# Substitutions in a minibinder against a peptidase C51 domain

The target is a peptidase C51 domain-containing protein from the spotted fever group.

Target sequence: MSGLKQTKNGWHFVKAGNRDNSFIQAQKFANQGYFVVSVYKDANPKRAGHIAVVIPSSKDIEKIKNEGLDTAQAGNINFSCSSLKKGFRNKKDAFKNNEIKFYYYKI

Starting minibinder: MDDRELRRLLNELLREAGEEPSPAFLRYFVGNMPSSVDGGRRSLTSFVDILTADDPALVRRLRAKVNAFMDAVEAEQN

Predicted complex (target, then binder):
């Protein structure tokens, strides 16, 4: 059993090939109960990036592509959750491109 | 592990990495943390690695903070 089973402890990168698939796969992990985060690092190291926790959601695929995932975002002083797109309103290219990375944690 | 102290640690780690955490972010992160010392240490050190992947000196400094925190948690349990 152990010889054929890969241990997945710790944080794992969501490998998806393109932005839309990365959003869809990250949402699926969150919906399955994994702890999922989104990470964006600005090319300028002095500028703040963006980090958020992906929240389980029943959004359909078209909403996921258009709005991004439901998230609890760093840099947001509101207690309410918001779509990923809103967190990138000042960095629209980062949201449209495949520049946001997702990781899930498996215990 | 004390949720208040963990929130304080997370706030420090994120700010040193250039992020401004929100209360909602901290709530979900803390709520998903493993309760064991080994699990907590692994989760936090791996998160630091993700957060600071392009800055080795920062990674080392933040890992040290995580280990010091988890060492204190472990000592309180003994």
């Amino acid at each position: 059993m152990s010889g054929l089973k890969q241990t997945k402890n710790g944080w794992h990168f969501v490998k998806a090939g393109n932005r839309d698939n990365s959003f869809i796969q990250a949402q699926k992990f969150a919906n399955q109960g994994y702890f999922v985060v989104s990470v964006y690092k600005d090319a300028n190291p002095k500028r703040a990036g963006h980090i958020a926790v992906v929240i389980p959601s029943s959004k359909d695929i078209e909403k996921i592509k258009n709005e991004g995932l439901d998230t609890a975002q760093a840099g947001n002083i509101n207690f309410s959750c918001s779509s990923l797109k809103k967190g990138f309103r000042n960095k629209k290219d980062a949201f449209k491109n495949n520049e946001i990375k997702f990781y899930y944690y498996k215990i | 592990m004390d949720d208040r102290e963990l929130r304080r640690l997370l706030n420090e780690l994120l700010r040193e990495a250039g992020e401004e955490p929100s209360p909602a972010f901290l709530r979900y992160f803390v709520g998903n943390m493993p309760s064991s010392v080994d699990g907590g240490r692994r989760s936090l050190t791996s998160f630091v690695d993700i957060l600071t992947a392009d800055d080795p000196a920062l990674v080392r400094r933040l890992r040290a903070k995580v280990n010091a925190f988890m060492d204190a948690v472990e000592a309180e349990q003994n």

No experiments stand behind these structures and outcomes; all are computed predictions.

## E19F

Q: The starting binder has no reliably modelled pose, so its loop residue E19 has no clear partners. What's the verdict on E19F?

A: Favourable: predicted binding improves greatly, and this mutant becomes the best design so far. F19 packs against the target's V39, G49, H50 and I51, a largely nonpolar patch that probably suits an aromatic ring much better than a charged carboxylate.

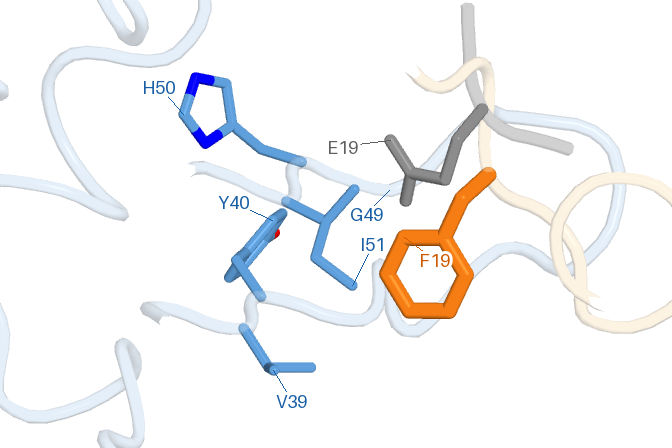
E19F beside target V39, G49, H50 and I51, with the old side chain gray, the new one orange and target residues blue. Dashes in these pictures mark polar contacts in a single prediction; the text counts only contacts that most of the models share.

## S46W

Q: S46, in the binder's third helix, only grazes target G10 and W11. Does S46W give the target a stronger predicted partner than the best design so far?

A: No, a weaker one in the model. W46 rests on target W11 and Y103, but binder I50 loses target W11 and binder F25 loses target V37. The bulky ring seems to displace existing packing.

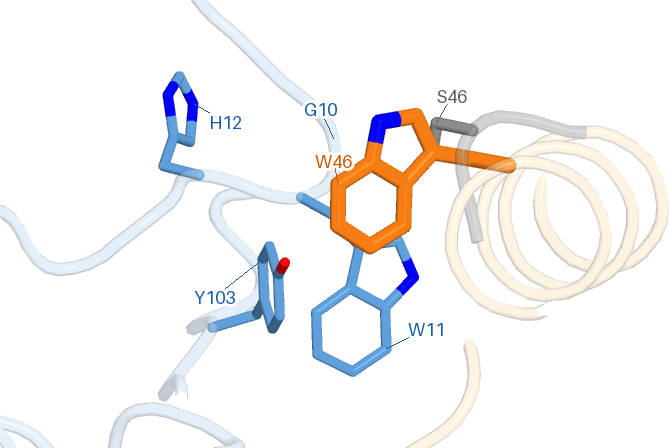
S46W near target G10, W11 and Y103.

## L51G

Q: Binder L51, in helix 3, packs against target V39 and makes a backbone hydrogen bond to target K41. Claim: L51G improves predicted binding. Agree or disagree?

A: Disagree; it is predicted to bind worse. G51 keeps only a glancing contact with K41. Removing the side chain probably costs hydrophobic burial, and glycine may also loosen the helix.

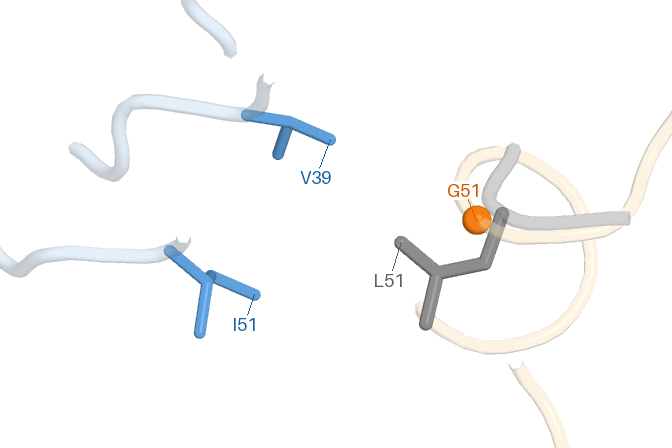
L51G beside target V39 and I51.

## F19W

Q: Binder F19 covers target V39, G49, H50 and I51. Which way does predicted affinity move with F19W?

A: Sharply downward. W19 keeps G49, H50 and I51 but loses V39, and the pose shifts. Binder G18 loses its backbone hydrogen bond with target G49, while binder E20 and F25 come off target A48 and V37, respectively. New contacts, including a salt bridge from binder D54 to target K41, do not compensate. The double ring is probably too large here.

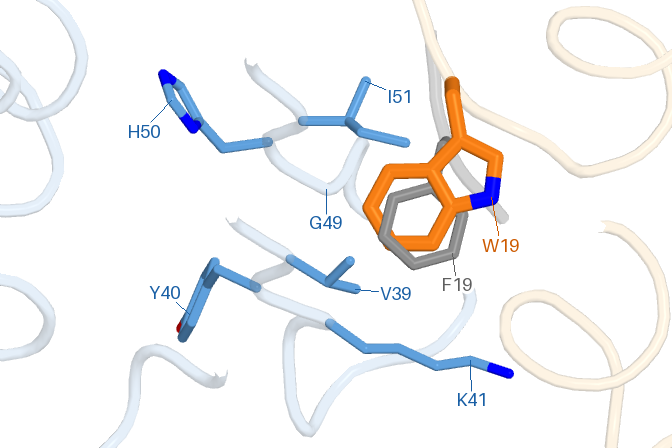
F19W among target V39, G49, H50 and I51.

## Y28L

Q: Y28, in the binder's second helix, lies against target V53, A72 and I77. What's the verdict on Y28L?

A: Favourable: computed binding improves, and Y28L joins E19F in the best design so far. L28 retains only V53, so the gain does not come from added contacts. A compact aliphatic side chain may fit this nonpolar surface more easily than tyrosine's ring and hydroxyl.

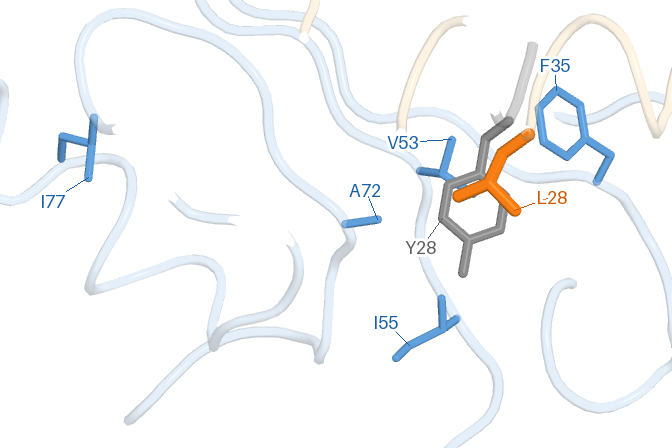
Y28L near target V53, A72 and I77.

## N32W

Q: Binder N32, also in helix 2, leans on target F35. Is the N32W mutant expected to be a stronger partner?

A: No, an equivalent one, so N32 stays. W32 adds target W11 and Y105 to F35, while binder P34 loses Y105. The gain and the loss may cancel.

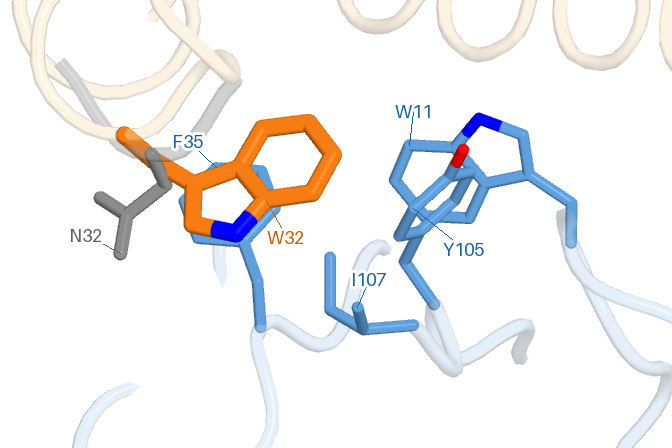
N32W beside target W11, F35 and Y105.

## T52A

Q: Binder T52, in helix 3, just brushes target K41. Claim: T52A beats the best design so far in predicted binding. Agree or disagree?

A: Disagree; the prediction is about equal, and T52 stays. A52 brushes K41 too, suggesting a peripheral position. Binder F47 and L51 lose their packing on target V37 and V39, at no evident cost.

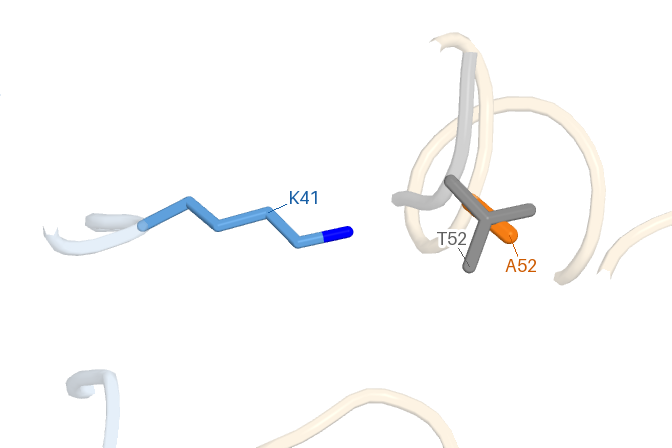
T52A next to target K41.

## F25L

Q: Binder F25, in helix 2, sits on the target's strand residues V37, I51, A52 and V53. Where does computed affinity go with F25L?

A: Downward. L25 holds A52 and V53 but lets go of V37 and I51, and binder F47 also loses V37. Leucine is hydrophobic, but probably too small to span this patch.

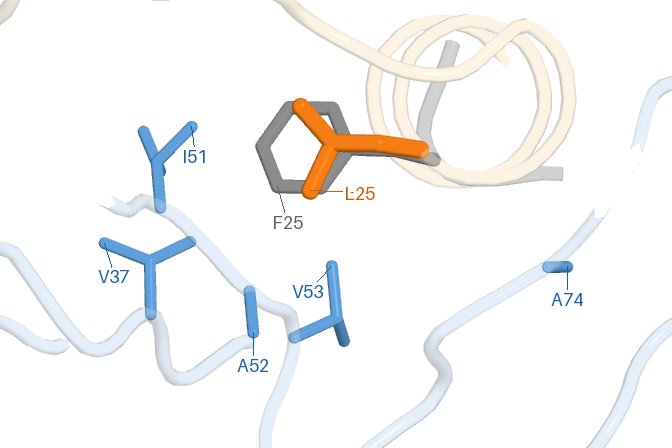
F25L among target V37, I51, A52 and V53.

## F25M

Q: With binder F25 back on that same strand surface, what's the verdict on F25M?

A: Unfavourable, with weaker predicted binding. M25 reaches only target I51, and binder F47 again loses target V37. Together with leucine, this suggests that the site favours a broad, rigid ring over a nonpolar chain.

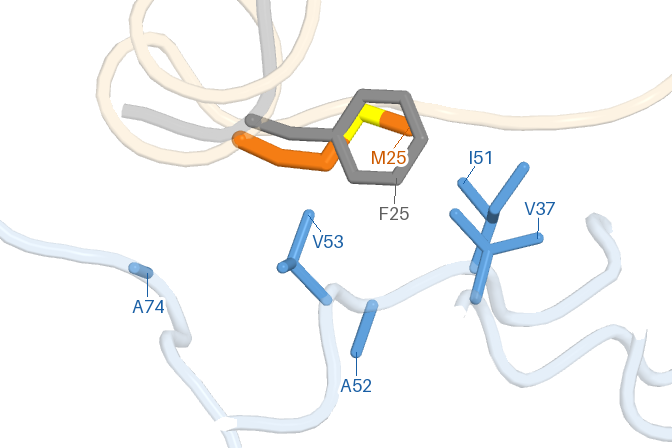
F25M among target V37, I51, A52 and V53.

## L28W

Q: Binder L28 rests on target V53. Does L28W give the target a stronger predicted partner?

A: No, a weaker one, although W28 reaches target I55, A72 and F79 as well as V53. Tyrosine and tryptophan both touch more of the target than leucine and both fare worse, so large rings may fit here only with strain.

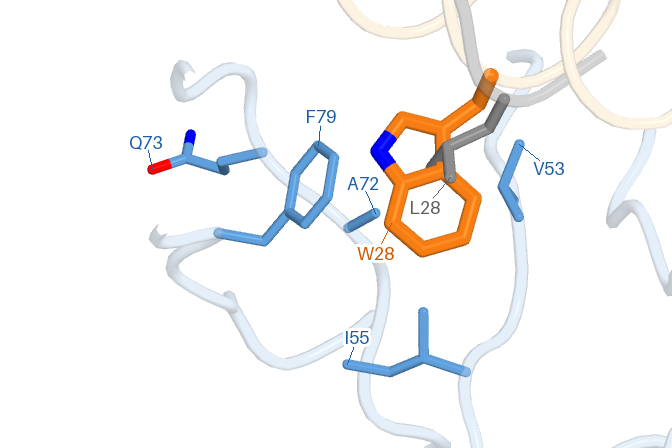
L28W near target V53, I55, A72 and F79.

## P34V

Q: The binder's loop residue P34 packs against target Y105. Claim: P34V makes a better binder in the model. Agree or disagree?

A: Disagree; it's about equal, and P34 stays. V34 has no lasting contact with the target, but binder M33 now meets target W11, F35 and Y105, which may make up the difference.

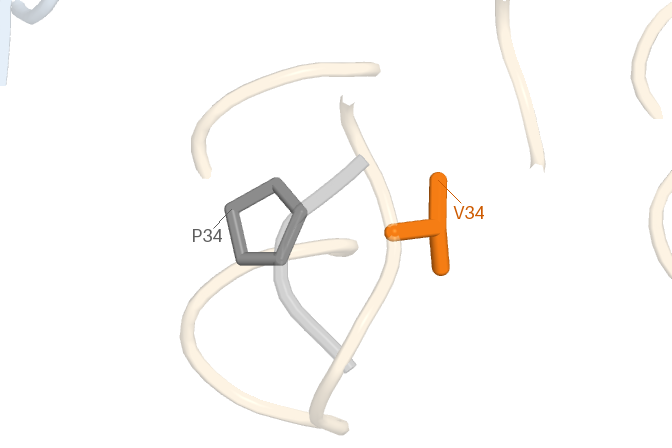
P34V, with the old binder laid onto the new pose and no target residue near enough to draw.

## R42D

Q: Binder R42, in helix 3, skims target N9. Which way does predicted affinity move with R42D?

A: Nowhere; it stays put, and R42 remains. D42 finds no consistent partner on the target. Reversing the charge probably matters little at the edge of the interface.

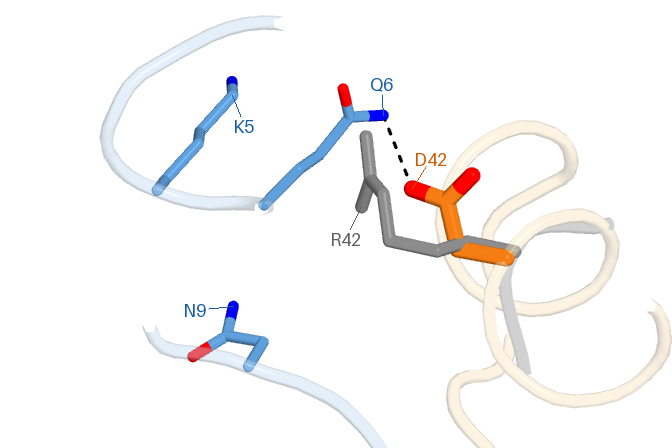
R42D near target K5, Q6 and N9.

## F19Y

Q: Binder F19 lies on target V39, G49, H50 and I51. What's the verdict on F19Y?

A: Neutral. Predicted binding is essentially unchanged, so F19 stays. Y19 keeps the same partners, though binder L51 loses its backbone hydrogen bond to target K41. The site appears to accept a single ring with or without a hydroxyl.

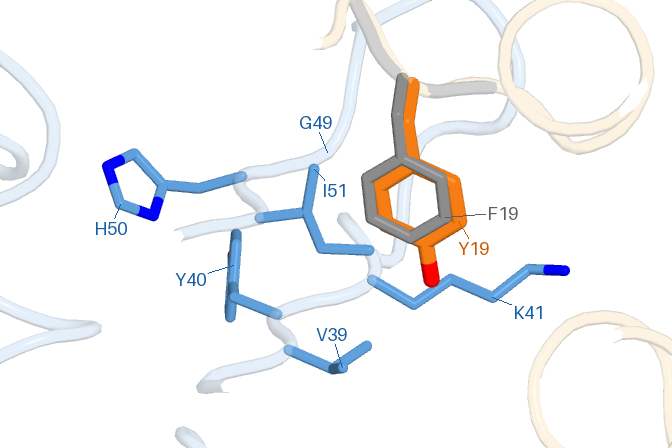
F19Y among target V39, K41, G49, H50 and I51.

## R42E

Q: Binder R42 makes only light contact with target N9. Is R42E expected to give a stronger partner?

A: No, an equivalent one, and it is not kept. Like aspartate, the longer glutamate forms no stable target contact, which likely explains the indifference.

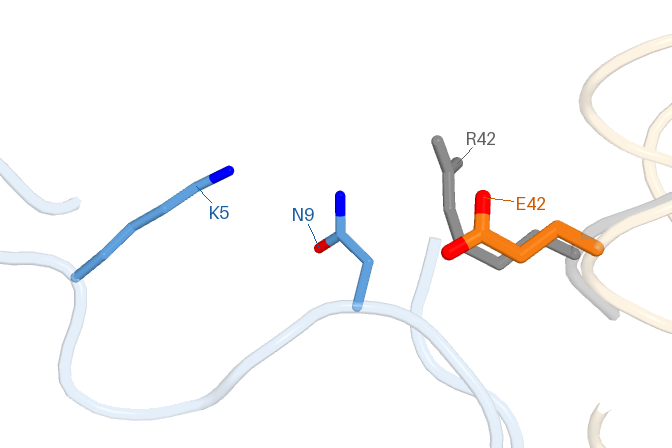
R42E near target K5 and N9.

## S36Q

Q: The binder's loop residue S36 has no regular contact with the target. Claim: S36Q improves computed binding. Agree or disagree?

A: Disagree; it's about equal, and S36 stays. Q36 does not engage the target either, so this probably swaps one solvent-facing polar group for another.

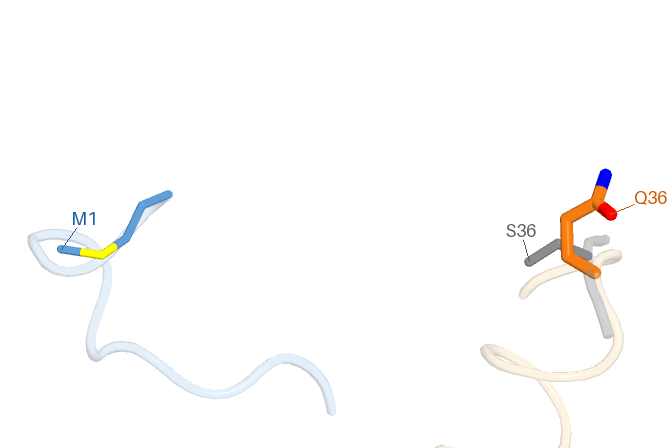
S36Q near target M1.

## E20A

Q: The binder's loop residue E20 rests on target A48 and shares a backbone-to-backbone hydrogen bond with target G75. Where does modelled affinity go with E20A?

A: It holds roughly level, and E20 stays. A20 gives up both contacts and merely grazes target G49, suggesting that they contribute little.

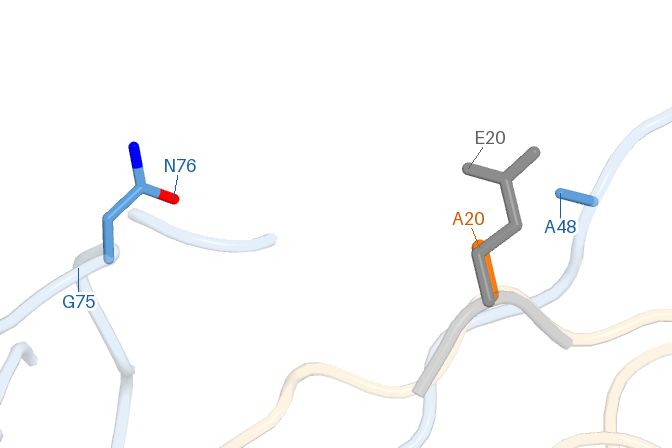
E20A beside target A48, G75 and N76.

## E20N

Q: Starting again from binder E20 against target A48 and G75, what's the verdict on E20N?

A: Neutral. Predicted binding is about the same, and the substitution is set aside. N20 settles on no target residue, a further hint that neither the charge nor the contacts of E20 are essential.

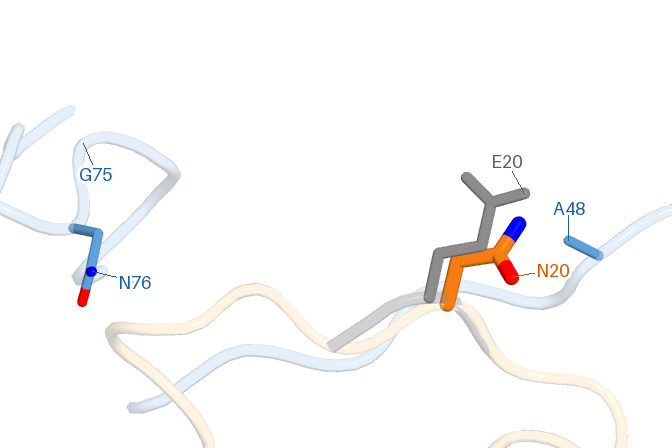
E20N beside target A48, G75 and N76.

## S43M

Q: Binder S43, in helix 3, makes a backbone hydrogen bond to target W11 and touches target Y105. Does S43M give the target a stronger predicted partner?

A: Yes, a stronger one, and S43M is carried into the best design so far. M43 keeps the hydrogen bond and packs against target W11, F35 and Y105, although binder P34 loses Y105. Flexible, nonpolar methionine probably fills space among these rings that serine leaves empty.

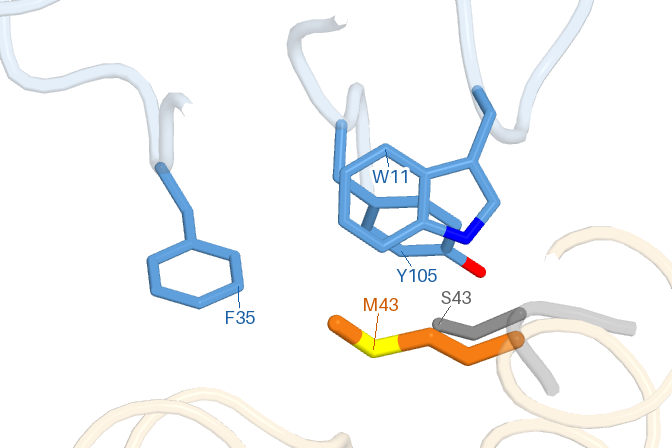
S43M among target W11, F35 and Y105.

## R42E alongside M43

Q: With M43 next to it, binder R42 lightly touches target Y105. Claim: R42E improves predicted binding in this setting. Agree or disagree?

A: Disagree; it's about equal, and R42 stays. E42 forms a hydrogen bond to Y105, but such a bond may gain little when water can satisfy both partners.

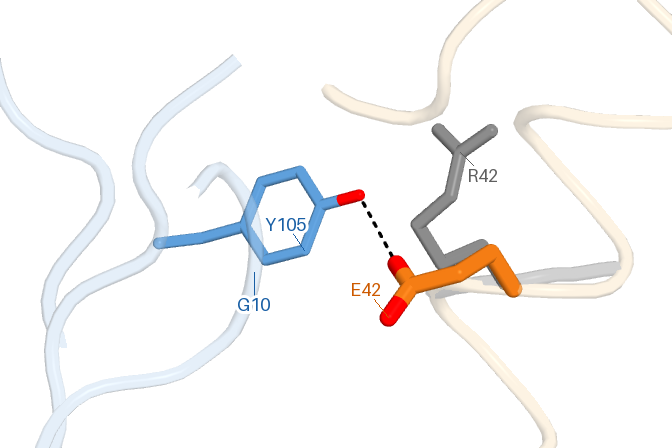
R42E near target G10 and Y105.

## E19F, Y28L and S43M together

The best design overall carries these three substitutions and is predicted to bind far better than the start, with a confidently modelled interface.

Final minibinder: MDDRELRRLLNELLREAGFEPSPAFLRLFVGNMPSSVDGGRRMLTSFVDILTADDPALVRRLRAKVNAFMDAVEAEQN

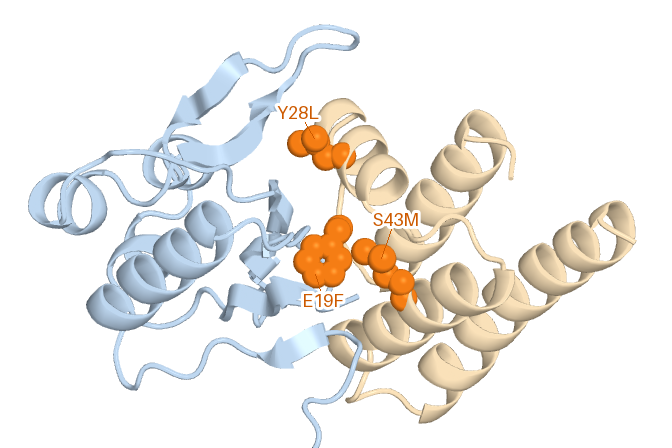
The whole final complex, with the target pale blue, the binder pale orange and the side chains from E19F, Y28L and S43M as orange spheres.

## What this target wants from a binder

The predictions favour well-fitted hydrophobic side chains on the target's strands and nearby loops. Binder position 19 does best with phenylalanine or tyrosine against target V39, G49, H50 and I51. Position 25 prefers phenylalanine across target V37, I51, A52 and V53. Position 28 prefers leucine, which meets target V53 and F79 in the final model, and position 43 prefers methionine to serine among target W11, F35 and Y105.

Binder L51 is worth keeping on target V39. Binder F29, F47 and I50 add packing around target W11, while binder G18, R27 and D54 make polar links to target G49, N76 and K41, respectively, though no mutant tests these six positions.

The predictions argue against tryptophan at binder positions 19, 28 and 46, glutamate at 19, leucine or methionine at 25, and glycine at 51. The substitutions tried at 20, 32, 34, 36, 42 and 52 change little. Extra contacts alone are a poor guide here: the models favour a side chain that fits its own patch without crowding its neighbours.